# A nanobody against an Amblyomma autophagy-related protein

The surface we are looking at belongs to an autophagy-related protein from Amblyomma ticks. Our nanobody covered a stretch of strand and the helices and loops beside it, where hydrophobic side chains lay among charged ones.

Target sequence: MSTAEARSFKEQRSLASRKEEVTSIRRRFPSKVPVIVERYAKEKNLPLLDKTKFLVPQELTMSQFVSIVRNRLQISACQSFYLLVDNRSMANLSKTLSDVYAECHDEDGFLYITYASQEMFGV

Starting nanobody: EVQLQASGGGLVQAGGSLRLSCAASRSIRYILTMGWYRQAPGKQRELVASIDILGRINYPDSVKGRFAISRDNAENTVYLQMNSLKPEDTAVYYCNTEYGLDDEFWGQGTQVTVSS

Backbone model:
């Protein structure tokens, strides 16, 4: 039995398909950043999002995006919550999505962000 | 999950005005983008107005200058003011969040009919 049912967005879609989708999105919405948000694979305390693809204003800060994802998950203010980019917690949440995208977008053109209840790199 | 209800459609003469409402079941403060779309019989659904969480607004050329989108966070409602209406604006109008890069759920729309 495989884990195909829990496969990530990249595992479900070919690189060519993902690149083509990003090209279409960027043409239609040049001031927005295409973002894939997924739960950390080993996460035990946070629910799944009902949606994985987000179109985010490029001027939005990571701090604002944390609030948006927390609200969408409907988790309490006391619940620990971290966004991870390149498998590391964001150190500077005042960066804009534009800044993070320029530094960290995937070769397919999406920016991949993972959420978790524990900091992943610093323990 | 946010539930959206579009309303305010009706029959109006060409050159007239109409205001549509999109009421949300919970706070719209955290919604990245809200938009109005329309679909006429036999045509593809198209965006007619969007407003994002930062207040940035976008219109296609076909309605620019005639339609105005606004949001009222206190009432959890987004509005579409449609002026100088033309018969080609006749369509079912829908509101949706995040544009749905997936376009997964659209709910019911509100019919707008512009008579010549």
């Amino acid at each position: 039995m495989s884990t195909a049912e829990a496969r990530s967005f990249k595992e479900q879609r070919s690189l060519a398909s993902r690149k083509e989708e990003v090209t279409s999105i960027r043409r239609r919405f040049p001031s927005k950043v295409p973002v894939i948000v997924e739960r950390y694979a080993k996460e035990k305390n946070l629910p799944l999002l009902d949606k994985t693809k987000f179109l985010v204003p490029q001027e939005l800060t990571m701090s604002q995006f944390v609030s948006i994802v927390r609200n969408r998950l409907q988790i309490s203010a006391c619940q620990s919550f971290y966004l991870l980019v390149d498998n590391r917690s964001m150190a500077n949440l005042s960066k804009t999505l534009s800044d993070v995208y320029a530094e960290c977008h995937d070769e397919d053109g999406f920016l991949y962000i993972t959420y978790a209840s524990q900091e992943m790199f610093g323990v | 999950e946010v539930q959206l209800q579009a309303s305010g459609g009706g029959l109006v003469q060409a050159g007239g005005s109409l205001r549509l409402s999109c009421a949300a079941s919970r706070s719209i403060r955290y919604i990245l983008t809200m938009g109005w779309y329309r679909q006429a019989p036999g045509k593809q659904r198209e965006l007619v107005a969007s407003i994002d969480i930062l207040g940035r607004i976008n219109y296609p050329d076909s309605v620019k200058g005639r339609f105005a989108i606004s949001r009222d966070n206190a009432e959890n409602t987004v509005y579409l003011q449609m002026n100088s209406l033309k018969p080609e604006d006749t369509a079912v109008y829908y509101c949706n969040t995040e544009y749905g890069l997936d376009d997964e759920f659209w709910g019911q729309g509100t019919q707008v009919t512009v008579s010549s």

These structures and outcomes were model predictions, and experiments might disagree. Numbering runs sequentially along each chain, without an antibody scheme. Each step modified the template, the best design so far. Substituted residues always belong to the binder, and their contact partners to the target.

## The CDR loops across the strand

We began with Leu32 to Gln in CDR1 and Leu54 to Gln in CDR2. Leu32 had rested on the target's Phe54, Val56 and Ile68, and Leu54 on Pro57, Glu59 and Leu60. The variant was predicted to engage the target far less strongly than the template. No reliable pose emerged, plausibly because polar amides suited these largely greasy patches poorly.

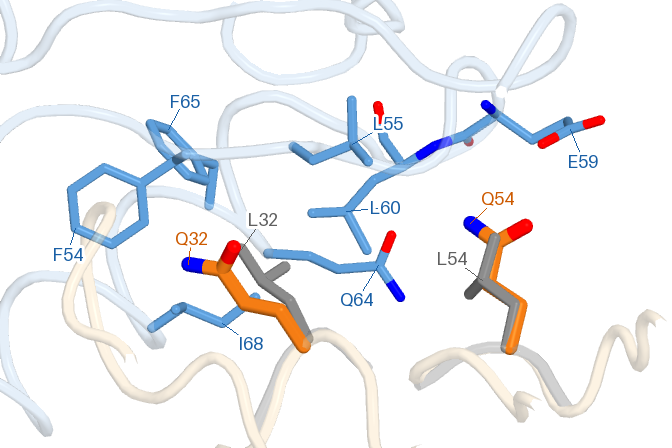
Leu32 to Gln and Leu54 to Gln, overlaid on the earlier pose near target Phe54, Leu60 and Ile68, with old side chains gray, new ones orange and target residues blue. These views use one predicted model apiece and draw its polar contacts as dashes; the discussion ignores those that don't recur across predictions.

Step two combined Leu54 to Glu with Gly100 to Glu and Leu101 to Phe in CDR3. Gly100 had no steady partner, while Leu101 touched Ile25, Lys53 and Leu55. Computationally, this binder compared very unfavorably with the template. Its placement was uncertain, though Glu54 might have been repelled by the target's Glu59.

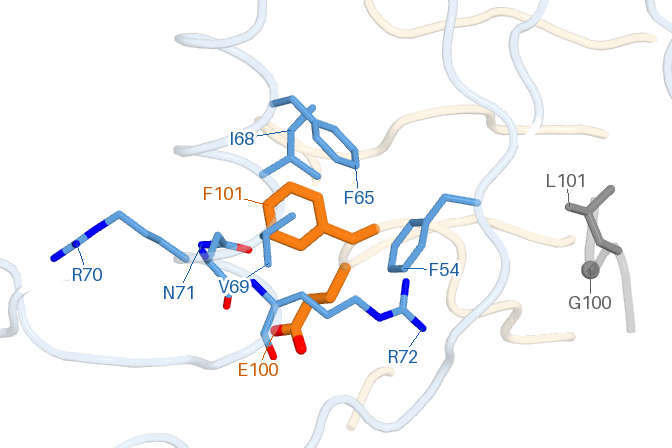
Leu101 to Phe and Gly100 to Glu, overlaid on the earlier pose, with target Phe54, Ile68 and Arg72.

Next came Tyr30 to Lys and Arg56 to Asn. The tyrosine had lain against Ser67 and Asn71, and the arginine had paired with Glu59. With both substitutions, expected affinity was much lower. The model settled on no convincing arrangement, so losing either the ring or the salt bridge could have been responsible.

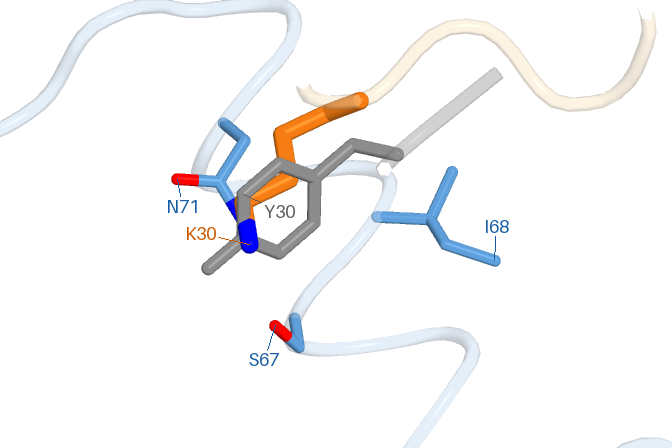
Tyr30 to Lys beside target Ser67, Ile68 and Asn71.

Step four made Arg26 to Glu, Tyr30 to His and Tyr99 to Val. Arg26 had only grazed Asn71 and Gln74, while Tyr99 leaned on Phe29 and Leu55. On this prediction, binding would be far weaker. There was no dependable pose, but the smaller side chains at 30 and 99 may have covered too little surface.

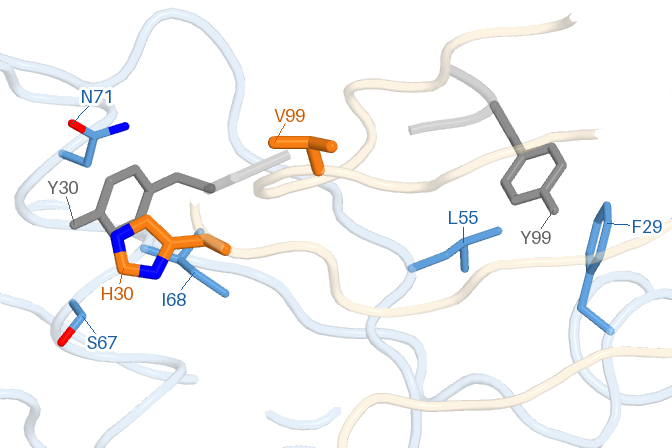
Tyr30 to His and Tyr99 to Val, with target Phe29, Leu55 and Asn71.

Then we had Glu98 to Lys and Gly100 to Leu. Glu98 had lain along Lys51 and formed a salt bridge with Arg72. The modelled interaction lost a great deal of strength. Leu100 reached Lys51, Lys53 and Phe54, but Lys98 found no stable partner, and the binder's Leu32 and Asp52 lost contacts. A positive charge was probably unwelcome between lysine and arginine.

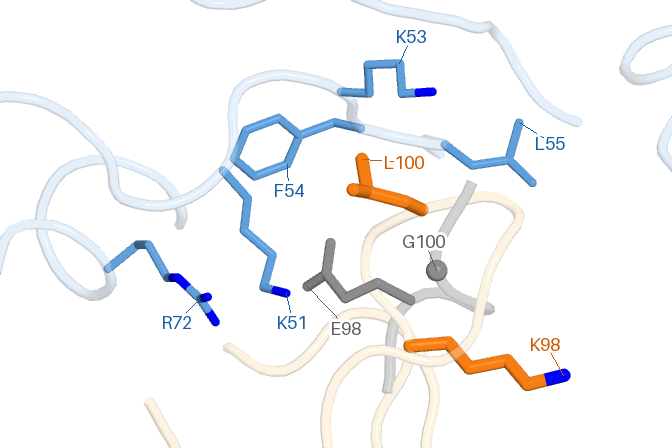
Gly100 to Leu and Glu98 to Lys near target Lys51, Phe54 and Arg72.

Step six brought Tyr30 to Leu, Leu32 to Ser and Asp102 to Met, altering both CDR1 contacts and the residue that paired with Lys53. The computed outcome was strongly negative for binding. No trustworthy pose remained. Serine offered little to a hydrophobic patch and methionine could form no salt bridge, so either might have contributed.

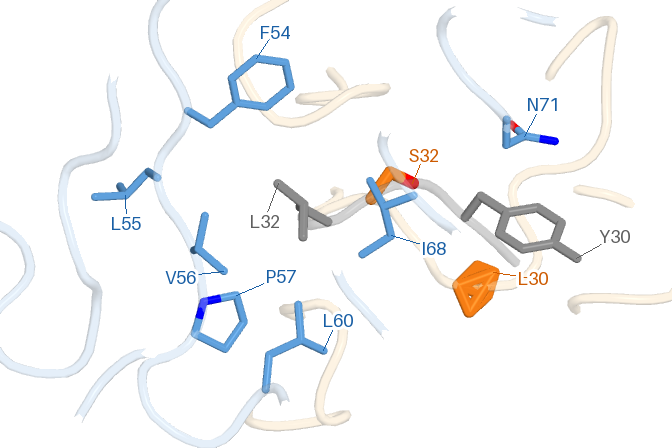
Leu32 to Ser and Tyr30 to Leu, overlaid on the earlier pose near target Phe54, Ile68 and Asn71.

Tyr30 to Gln, Leu32 to Trp and Gly100 to Asp followed, again replacing the side chains against the target's Asn71 and Phe54, along with the unpartnered glycine. This variant was predicted to engage much less strongly. It could not be placed with confidence; tryptophan may have been too bulky, but its companions were equally suspect.

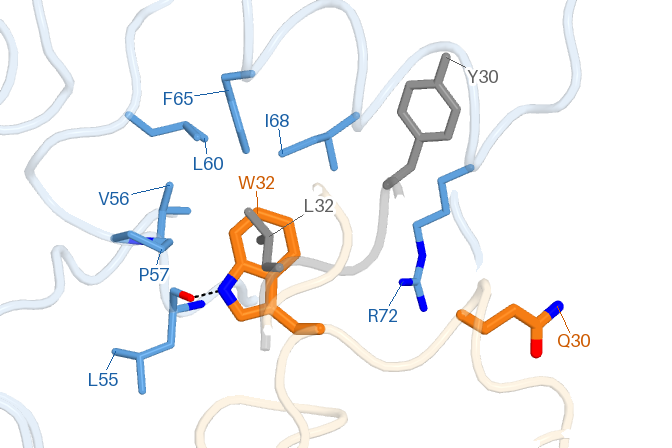
Leu32 to Trp and Tyr30 to Gln, with target Val56, Phe65 and Ile68.

## The surface around the target's Ile25 and Pro57

Step eight paired Tyr99 to His with Leu101 to Phe, at neighboring positions that both touched Leu55. Computationally, it bound comparably to the template, which stayed unchanged. His99 now lay against Arg72 and hydrogen-bonded to it, while Phe101 added Glu21, Pro34, Phe54 and Phe110 to its partners. Losses at the binder's Leu32 and Asp52 may have offset those gains. Since Phe101 was tolerated here, the glutamates looked the likelier trouble in step two.

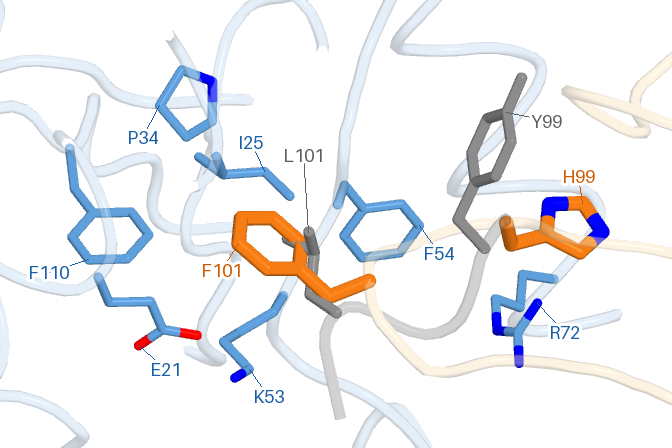
Leu101 to Phe and Tyr99 to His, with target Ile25, Pro34, Arg72 and Phe110.

Step nine tried Leu54 to Tyr and Leu101 to Tyr, replacing the leucines against Pro57 and Ile25, respectively. Expected affinity was far lower. Tyr54 hydrogen-bonded to Gln64 but left Pro57, and Tyr101 added Phe54. Elsewhere, the binder's Leu32 and Asp52 lost packing, and its Arg26 approached the target's like-charged Arg72. The larger rings may have shifted the whole fit.

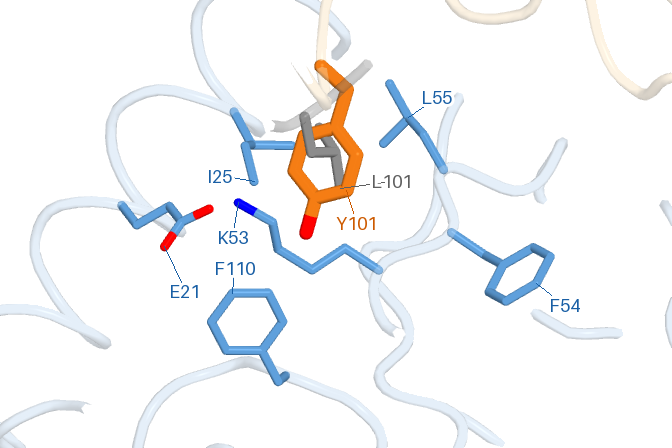
Leu101 to Tyr among target Ile25, Lys53, Phe54 and Leu55.

Step ten reworked CDR2 with Asp52 to Pro, Leu54 to Ala and Arg56 to Trp. Asp52 had paired with the target's Lys32 and touched Pro57, while the other two met Glu59. On this prediction, binding would be much weaker. No credible pose appeared, perhaps because the loop surrendered its charge pairing and leucine packing together.

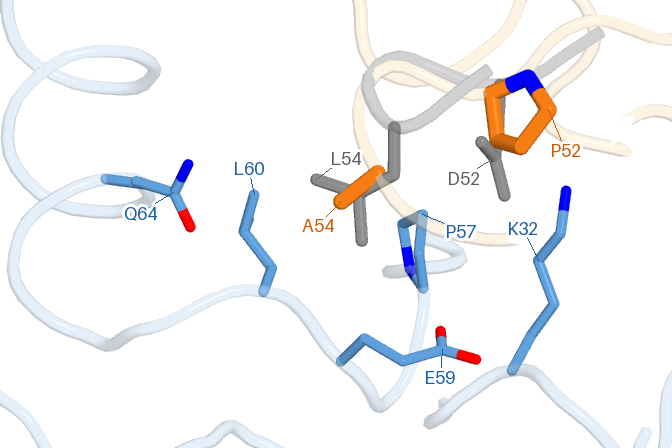
Leu54 to Ala and Asp52 to Pro near target Lys32, Pro57 and Glu59.

## The target's Phe29, Phe54 and Asn71

Then came Tyr30 to Phe, Arg56 to His and Tyr99 to Leu, whose old partners included Asn71, Glu59 and Phe29, respectively. The modelled interaction gained strength, and this design became the template. Phe30 and Leu99 kept their predecessors' partners, while His56 only brushed Glu59. The contacts did not explain the gain, although shedding hydroxyl groups might have made burial easier. No single substitution could be credited.

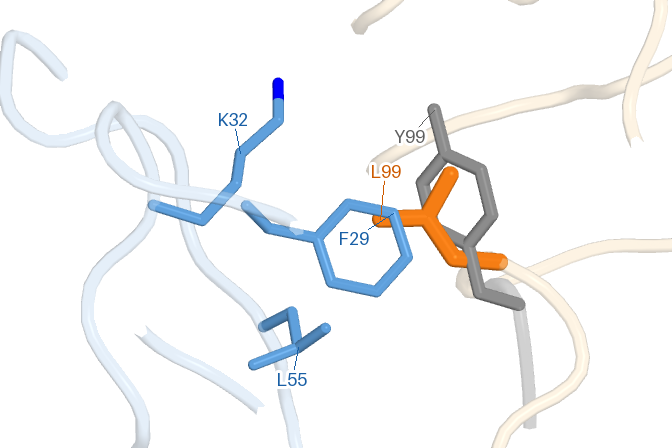
Tyr99 to Leu beside target Phe29, Lys32 and Leu55.

Step twelve made Arg26 to Gln, Phe30 to Val and Leu32 to Ala. In the new template, Arg26 hydrogen-bonded to Asn71 and touched Gln74, while the other two covered Ser67, Asn71 and the Phe54 patch. The computed outcome was sharply negative for binding. With no reliable pose, we could only infer that the shortened side chains filled the space poorly.

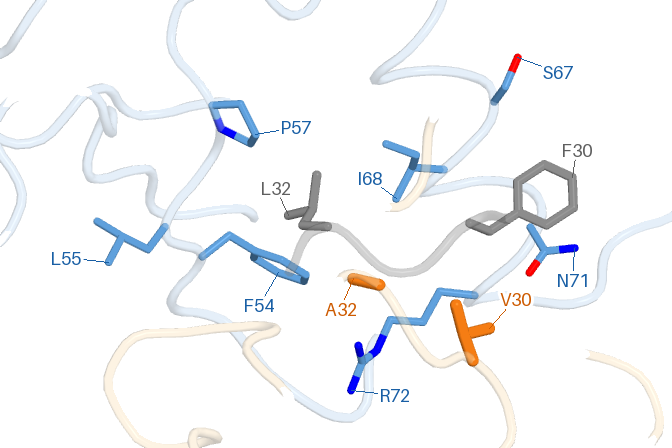
Leu32 to Ala and Phe30 to Val, with target Phe54, Ile68 and Asn71.

Next, Leu54 to Glu and Glu98 to Arg replaced the leucine beside Glu59 and the glutamate paired with Arg72. The variant was predicted to engage far less strongly than the template. Its position was unresolved, but each substitution would have set like charges together, a plausible cause.

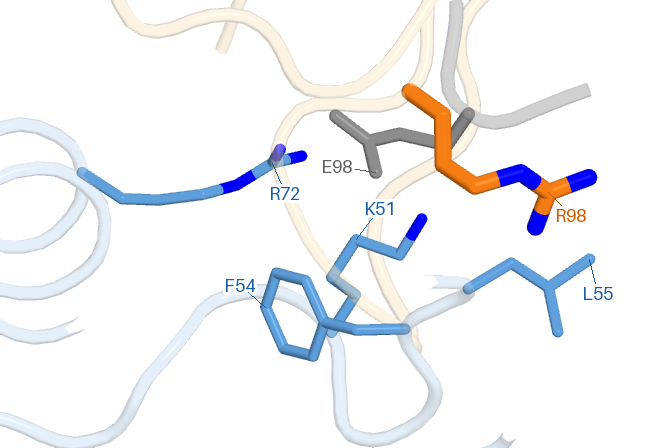
Glu98 to Arg, overlaid on the earlier pose near target Lys51 and Arg72.

Step fourteen used Leu32 to Asp and Leu99 to Ser, removing the leucines on the target's Phe54 and Phe29. Computationally, it bound very unfavorably compared with the template. Asp32 formed a salt bridge with Lys51, and Ser99 held no lasting contact. The new charge pair apparently could not repay the lost hydrophobic packing.

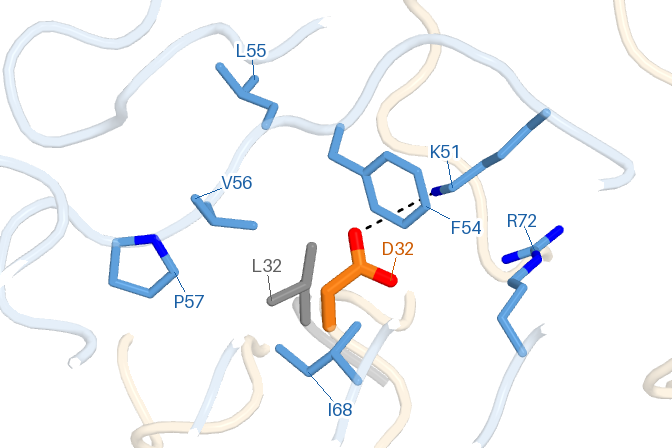
Leu32 to Asp near target Lys51, Phe54 and Val56.

Step fifteen introduced Leu32 to Phe and Thr33 to Ile. The leucine had covered Phe54, Val56 and Ile68, whereas the threonine scarcely reached the target's Lys32. Expected affinity was higher, and both substitutions entered the template. Phe32 kept those partners and added Leu60 and Phe65, while Ile33 settled on Leu55, which the binder's Leu101 released. The binder's Phe30 gained Ile68 and a backbone hydrogen bond to Arg72. Fuller hydrophobic coverage by the pair was the likely reason.

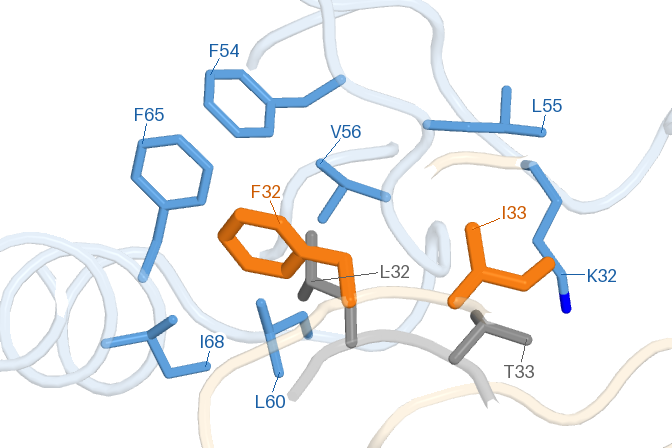
Leu32 to Phe and Thr33 to Ile, with target Phe54, Leu55, Leu60 and Phe65.

Step sixteen restored starting residues through Phe32 to Leu, His56 to Arg and Leu99 to Tyr. The outgoing side chains had touched the Phe54 patch, Glu59, and Phe29 with Leu55, respectively. On this prediction, binding would be far weaker. Leu32 fell short of Leu60 and Phe65, and Tyr99 added the target's Lys32. Arg56 regained its salt bridge but also neared that positively charged lysine. The result supported the outgoing trio collectively, without separating their contributions.

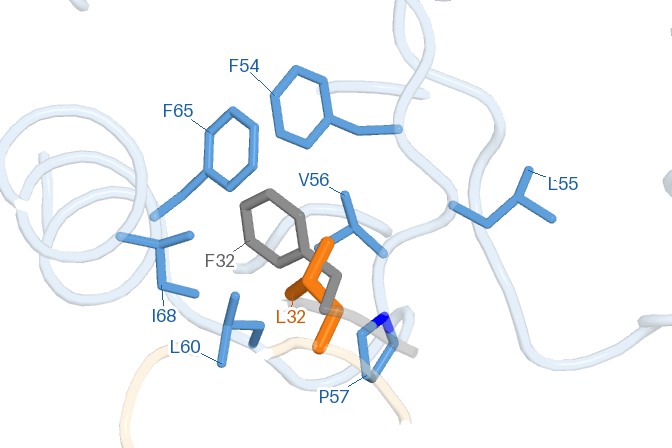
Phe32 to Leu among target Phe54, Val56, Leu60 and Phe65.

## The whole interface

The best design came from step fifteen and carried Phe30, Phe32, Ile33, His56 and Leu99. It was predicted to bind far better than the starting nanobody, with a confidently modelled interface.

Final sequence: EVQLQASGGGLVQAGGSLRLSCAASRSIRFIFIMGWYRQAPGKQRELVASIDILGHINYPDSVKGRFAISRDNAENTVYLQMNSLKPEDTAVYYCNTELGLDDEFWGQGTQVTVSS

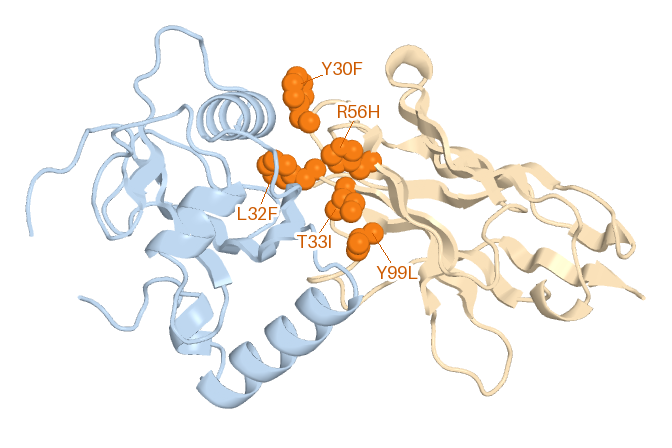
The final complex, with the target pale blue, the binder pale orange and side chains differing from the start as orange spheres.

So what did this target want? The predictions favored a hydrophobic center, with the binder's Phe32 on the target's Phe54, Val56, Leu60, Phe65 and Ile68, Phe30 against Ile68 and Asn71, and Ile33 and Leu99 on Leu55. They favored keeping leucine at binder position 54, against Pro57 and Leu60, while position 101 accepted leucine or, alongside His99, phenylalanine.

Around that center, they favored acidic binder residues facing basic target ones: Asp52 with Lys32, Glu98 with Arg72 and Asp103 with Lys51. A salt bridge from position 56 appeared dispensable. Although every substitution was tested in company, the predictions argued against small or polar residues at binder positions 32 and 54, positive charge at 98, and new contacts bought at the expense of the central packing.